# Fitting a minibinder to an Enterococcus DUF4298 protein

An arginine sits on a helix of the target, a DUF4298 domain-containing protein from Enterococcus, with tyrosines to one side and glutamates and hydrophobic residues to the other. An 89-residue minibinder is modelled across this mixed surface. All structures and binding effects described here are predicted by computer, not measured at the bench.

Target sequence: MEDYRHIVEQEKTLNAYEVKLKELSQLLDFFEENRPGFQALMDYYTSEQRMHDLEDDHSGRLPEGLHRGVLSEDLIYNCYSDYREQSIRMLEIATHFFKEV

Starting binder: MGFLDLSLDEQEDFIARLRKIPNRAYFDIIVDVRRFIRRNPDATRDEAKAFFERVSAEHGVDPDDAAFIFDVSVEGVYRYEMAKIRAAQ

Modelled complex:
């Protein structure tokens, strides 16, 4: 067993990458398939409809149980900001791959 | 021209220029661009670029960075908004 420690270590690395690449593939599928959904969210954020919905919320006209995070001050921005950050990270990681591997 | 059309050195340069812009400033600039195009449906690519450069300068973005970022990336936002306008006609 100790005579083959180098094999054990490489096998661990291989298995870790196999697991993480499968998880990454599933996450990437979501983002590829749901690009129109994110565009619709941005369309809503910049829309006249959102301005009217904000007025309705301020005036207490929205149903009390309605989840309205899209009307909050920061939640759409937080989502956009995180998506931008992860997109830049993906470009950096991909660039390193093609430079070194 | 898009990101994938750039050389590796140009791709790294683009990423570095994006990283210099604070997340809040970038979001506000993009929102303004989308609203500008909607309010100005006859705006040309060059007019959209000039607007992006002006708003970017108001946020302290380097003018050379703004020009490059528009050509590589923000032009796509202009084309998306124009396509929406045409589909609604």
């Amino acid at each position: 067993m100790e005579d083959y420690r180098h094999i054990v270590e490489q096998e661990k690395t291989l298995n870790a990458y196999e697991v993480k690449l499968k998880e990454l593939s599933q996450l990437l599928d979501f983002f590829e398939e749901n690009r129109p959904g994110f565009q619709a969210l941005m369309d809503y954020y910049t829309s006249e409809q959102r301005m009217h919905d904000l007025e309705d919320d301020h005036s207490g006209r929205l149903p009390e149980g309605l989840h309205r995070g899209v009307l909050s001050e920061d939640l759409i921005y937080n989502c956009y900001s995180d998506y931008r950050e992860q997109s830049i990270r993906m470009l950096e990681i991909a660039t390193h791959f093609f430079k070194e591997v | 021209m898009g990101f994938l059309d750039l050389s590796l050195d140009e791709q790294e340069d683009f990423i570095a220029r994006l990283r210099k812009i604070p997340n809040r400033a970038y979001f506000d600039i993009i929102v303004d661009v989308r609203r500008f195009i909607r309010r100005n449906p006859d705006a040309t690519r060059d007019e959209a670029k000039a607007f992006f450069e002006r708003v970017s300068a108001e946020h302290g973005v380097d003018p050379d960075d703004a020009a490059f970022i528009f050509d590589v990336s923000v032009e796509g936002v202009y084309r998306y908004e124009m396509a929406k306008i045409r589909a609604a006609q």

That arginine is the target's Arg84, and the binder's first two helices both reach it. Each trial makes one or more swaps in the parent sequence, meaning the best design so far, and is judged against it.

## Trial 1: R24G

Binder Arg24, on helix 2, forms a salt bridge with target Asp74 and lies against target Tyr77, to which it also makes a backbone hydrogen bond. The predicted effect of glycine is negative, so the parent stays. Gly24 only grazes the target, and binder Asn23 loses its hydrogen bond to target Ser81. Losing the charge pair probably contributes.

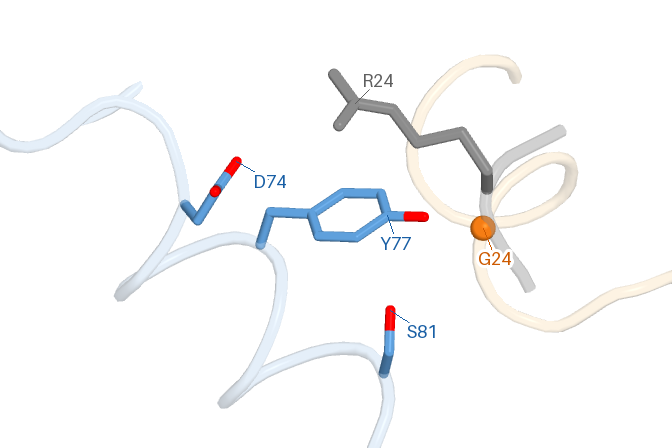
R24G, with the old side chain in gray, the new residue in orange, and target Asp74, Tyr77 and Ser81 in blue. Dashes in these pictures mark polar contacts in a single prediction; some don't hold up in repeat predictions, and the text doesn't count them.

## Trial 2: F3E

Phe3, in a binder loop, rests on target Leu91. Swapping it for glutamate is predicted to be roughly neutral and is not adopted. Glu3 finds no lasting partner, which suggests that the original contact adds little.

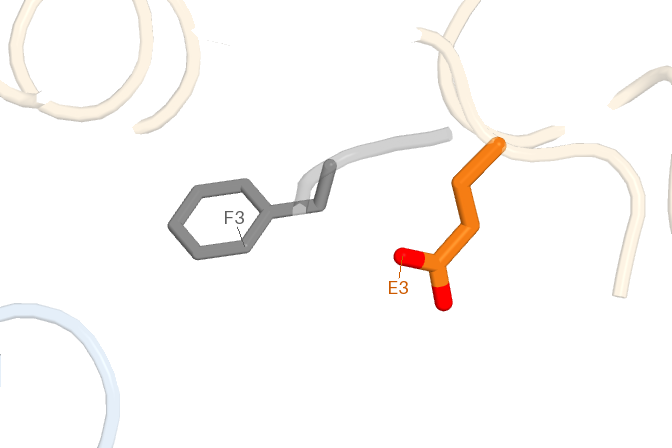
F3E, with the old binder overlaid on the new pose and no target residue near enough to draw.

## Trial 3: Y26D

On binder helix 2, Tyr26 leans against the target's Tyr80 and Arg84. Aspartate has a positive predicted effect and enters the parent sequence. Asp26 still touches both residues, adding a hydrogen bond to the tyrosine and a salt bridge to the arginine, while binder Ile21 gains a backbone hydrogen bond to Arg84. A complementary charge seems to suit this spot better than a ring.

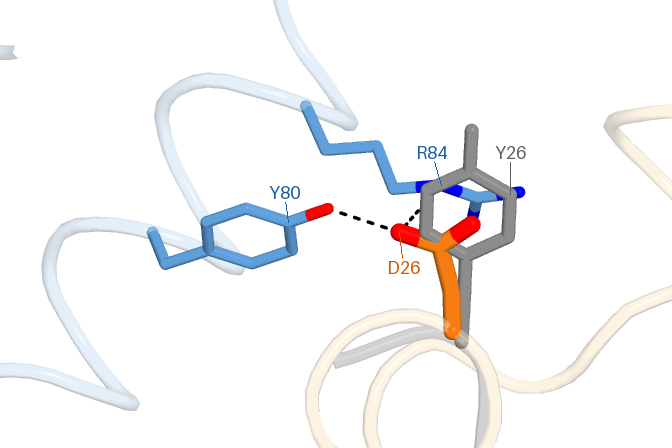
Y26D beside target Tyr80 and Arg84.

## Trial 4: L18W/Y80Q

Binder Leu18, on helix 1, touches target Ile88 and hydrogen-bonds through its backbone to Arg84. The binder's own Tyr80, on helix 4, contacts target Gln39 and hydrogen-bonds to Asp43. Together the swaps have a strongly negative predicted effect and are dropped. The binder can no longer be placed reliably, so neither swap can be singled out.

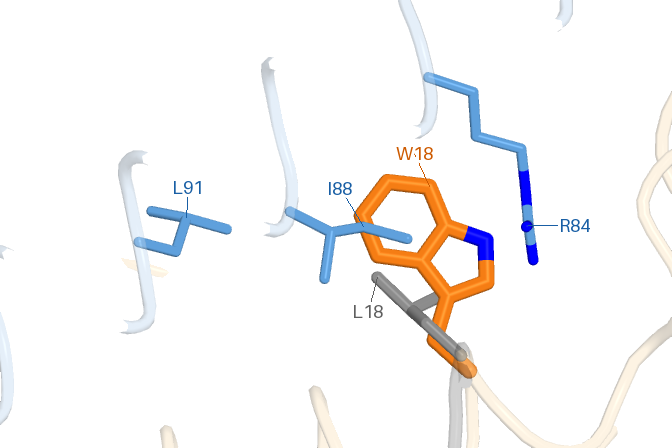
L18W with target Arg84, Ile88 and Leu91.

## Trial 5: I15R

Ile15, on binder helix 1, nestles against target Leu91 and Glu92. With arginine the predicted effect is strongly negative, and isoleucine stays. Arg15 keeps those neighbours, reaches target Ile88 and hydrogen-bonds to Thr95, but binder Glu12 loses its packing against target Lys99, and binder Ile21 its bond to Arg84. A long, charged side chain probably fits this largely hydrophobic patch poorly, despite the added contacts.

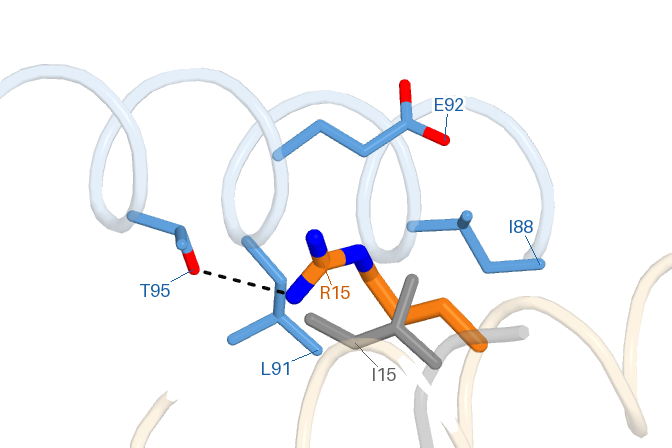
I15R among target Ile88, Leu91, Glu92 and Thr95.

## Trial 6: R34Y

From helix 2, binder Arg34 hydrogen-bonds to the target's Gln39, pairs with Asp43 and touches Thr46. The predicted effect is negative, leaving the parent unchanged. Tyr34 lies against target Met42 and Thr46, which apparently cannot make up for the lost polar links.

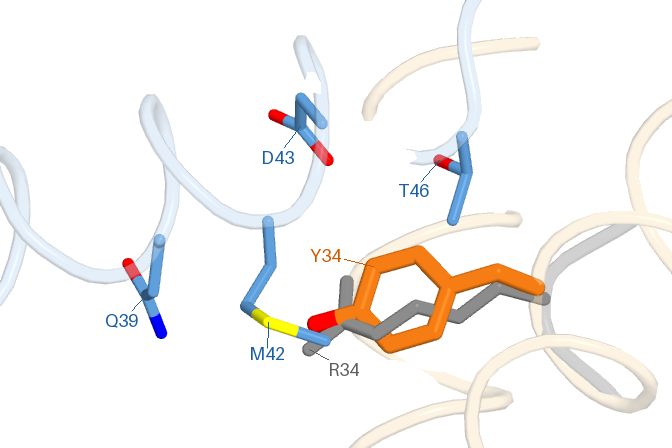
R34Y with target Gln39, Met42, Asp43 and Thr46.

## Trial 7: N23H

Asn23, early in binder helix 2, hydrogen-bonds to target Ser81 and Arg84. Histidine gives a positive predicted effect and is carried forward. His23 sits against the target's Ser81, Arg84 and Glu85, hydrogen-bonding to the latter two. Its ring likely helps by covering more surface while still offering polar atoms.

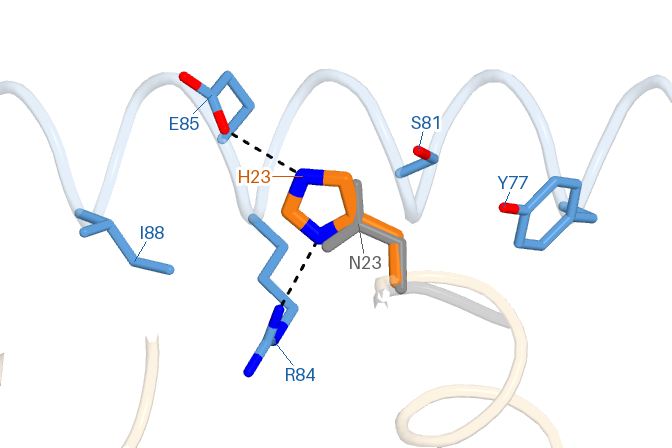
N23H near target Ser81, Arg84 and Glu85.

## Trial 8: Q11M/R38T

Binder Gln11, on helix 1, only brushes target Thr95, while binder Arg38, on helix 2, pairs with target Asp43 and hydrogen-bonds to Thr46. The combined predicted effect is positive, and both swaps join the parent sequence.

Met11 settles on target Leu91, whereas Thr38 has no consistent contact. Binder Leu8 moves from target Thr95 to Phe98, binder Asp9 pairs with target Lys99, and binder Glu12 reaches Thr95. Better seating of helix 1 may outweigh the lost arginine contacts, but neither swap is tested alone.

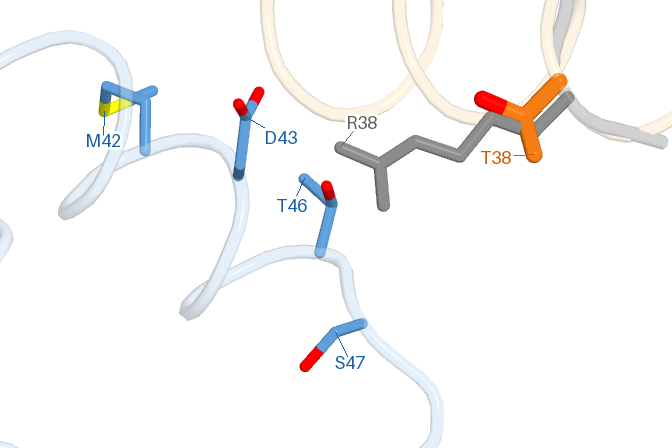
R38T with target Met42, Asp43, Thr46 and Ser47.

## Trial 9: R24W

Binder Arg24 still engages target Asp74 and Tyr77. Tryptophan has a strongly negative predicted effect and is discarded. Trp24 touches Tyr77 but makes neither the salt bridge nor the backbone hydrogen bond, so aromatic bulk appears to be a poor substitute.

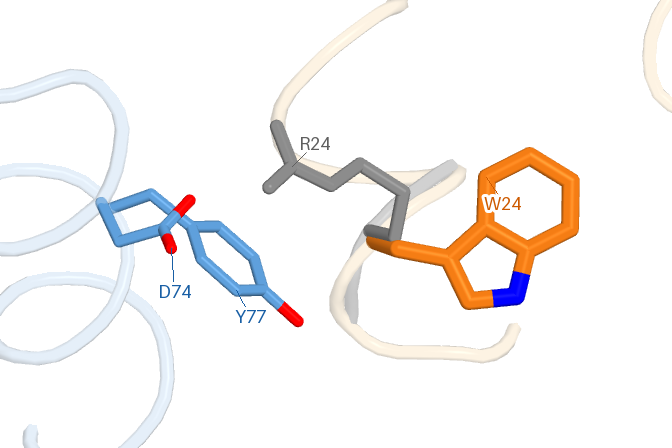
R24W beside target Asp74 and Tyr77.

## Trial 10: H23N

This swap restores asparagine where binder His23 contacts target Ser81, Arg84 and Glu85. The predicted effect is negative, so histidine remains. Asn23 recovers the hydrogen bond to Ser81 but gives up Glu85 and the packing against Arg84, supporting the reading of trial 7.

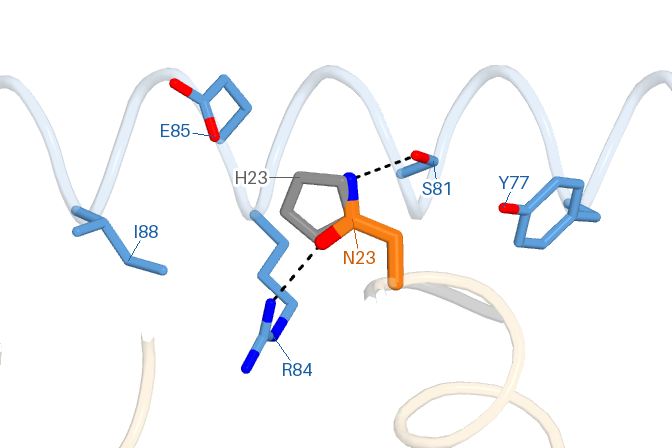
H23N near target Ser81, Arg84 and Glu85.

## Trial 11: H23M/F27L

Binder His23 hydrogen-bonds to target Arg84 and Glu85. One turn along, Phe27 sits among the target's Met42, Tyr45, Tyr77 and Tyr80. For this pair the predicted effect is strongly negative, and the parent stands. No dependable bound arrangement emerges. Lost hydrogen bonds, an underfilled aromatic pocket or both could be responsible.

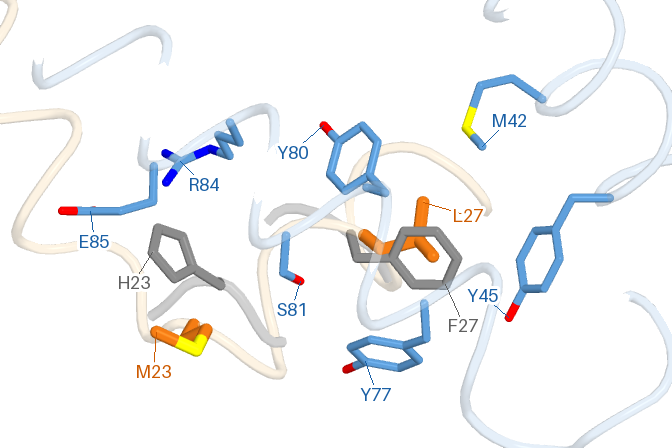
H23M/F27L with target Met42, Tyr45, Tyr77, Tyr80, Ser81, Arg84 and Glu85.

## Trial 12: R24I

Isoleucine replaces binder Arg24, the partner of target Asp74 and Tyr77. Its predicted effect is negative, and it is set aside. Ile24 retains only packing against Tyr77, suggesting that hydrophobic contact alone falls short here.

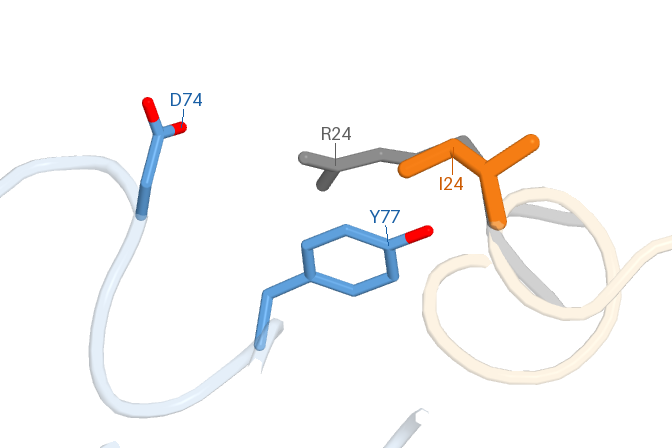
R24I beside target Asp74 and Tyr77.

## Trial 13: R34Y

In the current parent, binder Arg34 touches target Met42 as well as Gln39, Asp43 and Thr46. This time tyrosine's predicted effect is strongly negative, and arginine stays. Tyr34 again keeps only Met42 and Thr46. Binder Arg24 also loses its salt bridge to target Asp74, and binder Tyr80 its packing against Asp43, which may explain the larger penalty.

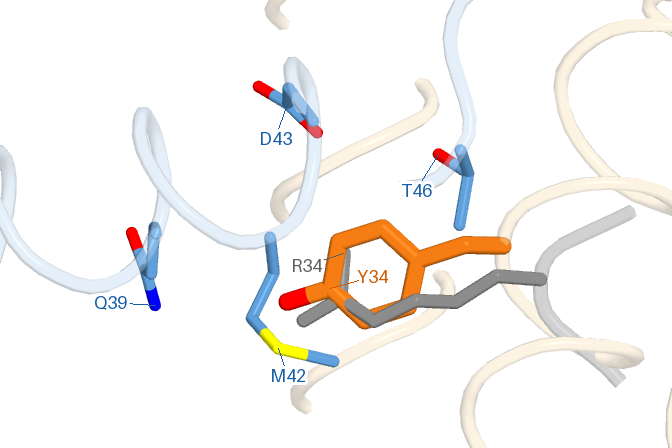
R34Y among target Gln39, Met42, Asp43 and Thr46.

## Trial 14: V31L

Val31, on binder helix 2, rests against target Tyr45. Leucine brings a negative predicted effect and is not kept. Leu31 touches both Tyr45 and target Thr46, so the contacts alone do not explain the result.

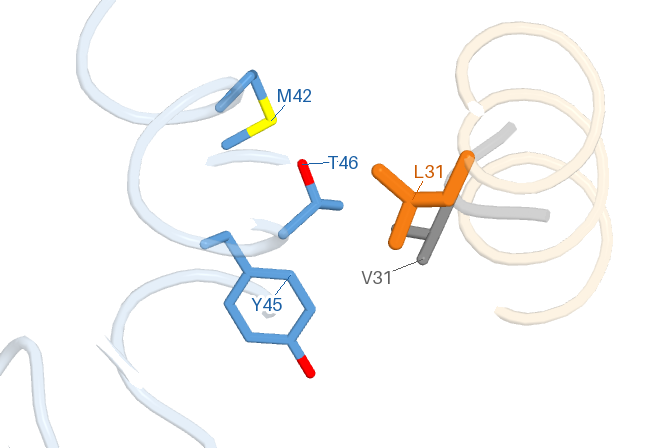
V31L with target Met42, Tyr45 and Thr46.

## Trial 15: F27K/Y80R

Binder Phe27 occupies the target's tyrosine-lined pocket, and binder Tyr80 meets target Gln39 and Asp43. The predicted effect of replacing both is strongly negative, so the parent is retained. The modelled complex is too uncertain to read. Burying lysine in that pocket is plausibly costly, though the other swap may share the blame.

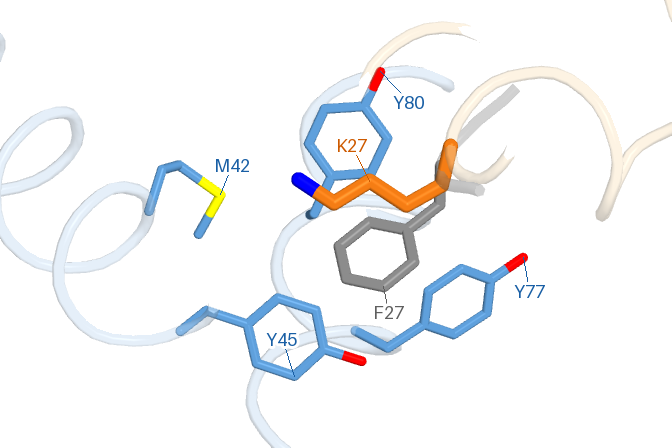
F27K among target Met42, Tyr45, Tyr77 and Tyr80.

## Trial 16: H23K

Lysine replaces binder His23, which lies against target Ser81, Arg84 and Glu85. A strongly negative predicted effect rules it out. Lys23 hardly reaches the target, and binder Ile21 and Arg24 lose their backbone hydrogen bonds to it. A flexible cation beside Arg84 may unsettle this whole stretch.

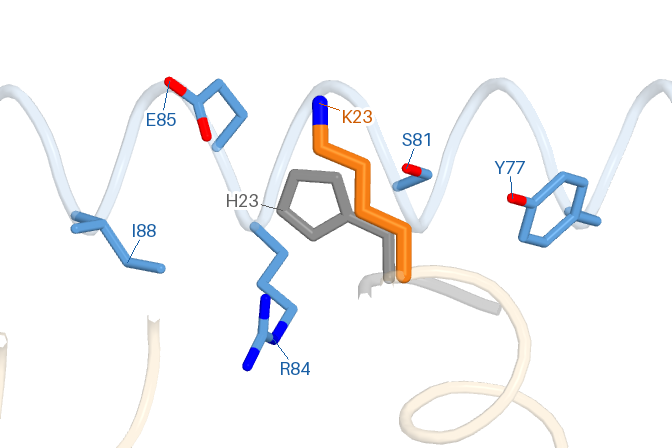
H23K near target Tyr77, Ser81, Arg84 and Glu85.

## Trial 17: R24Q

Glutamine puts a neutral polar group where binder Arg24 meets target Asp74 and Tyr77. The predicted effect is negative, and the parent holds. Gln24 keeps only the packing against Tyr77, although binder Asp26 gains packing against target Tyr80. Every replacement tried here loses the salt bridge, a likely shared cause.

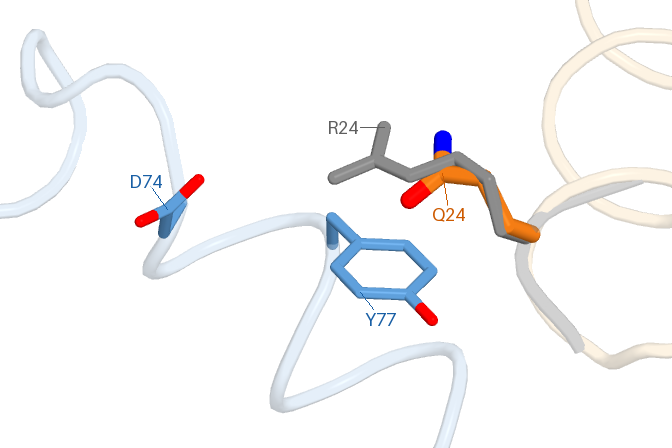
R24Q beside target Asp74 and Tyr77.

## The resulting design

The best design carries Q11M/N23H/Y26D/R38T, and their combined predicted effect relative to the start is strongly positive.

Final binder: MGFLDLSLDEMEDFIARLRKIPHRADFDIIVDVRRFITRNPDATRDEAKAFFERVSAEHGVDPDDAAFIFDVSVEGVYRYEMAKIRAAQ

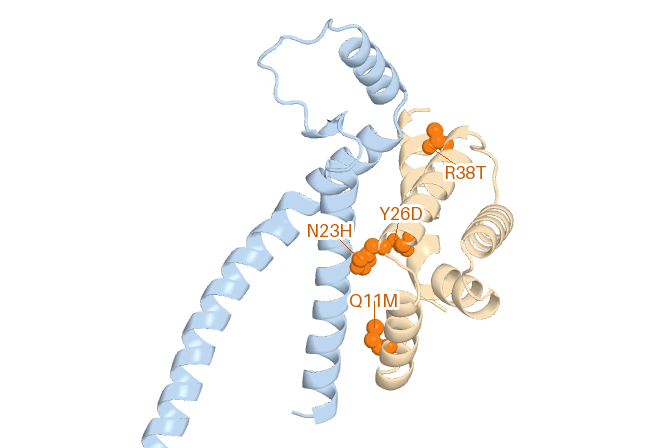
The final complex, with the target pale blue, the binder pale orange and the side chains changed from the start as orange spheres.

## What this target wants

The predictions favor surrounding target Arg84 with complementary partners: an aspartate at binder position 26, a hydrogen-bonding histidine ring at 23, and backbone bonds from 18 and 21. They also favor arginines at binder positions 24 and 34, facing target Asp74 and Asp43.

On binder helix 1, the preferred design sets hydrophobic Met11, Ile15 and Leu18 against target Leu91 and Ile88, with acidic residues near target Lys99. Binder Phe27 in the tyrosine-lined pocket and binder Tyr80 beside Asp43 look worth keeping, although they, like Met11 and Leu18, are tested only in paired swaps. Valine is preferred to leucine at binder position 31, while the contacts from 3 and 38 appear dispensable.

The predictions argue against arginine at binder position 15, lysine at 23, and trading the salt bridges at 24 or 34 for uncharged packing.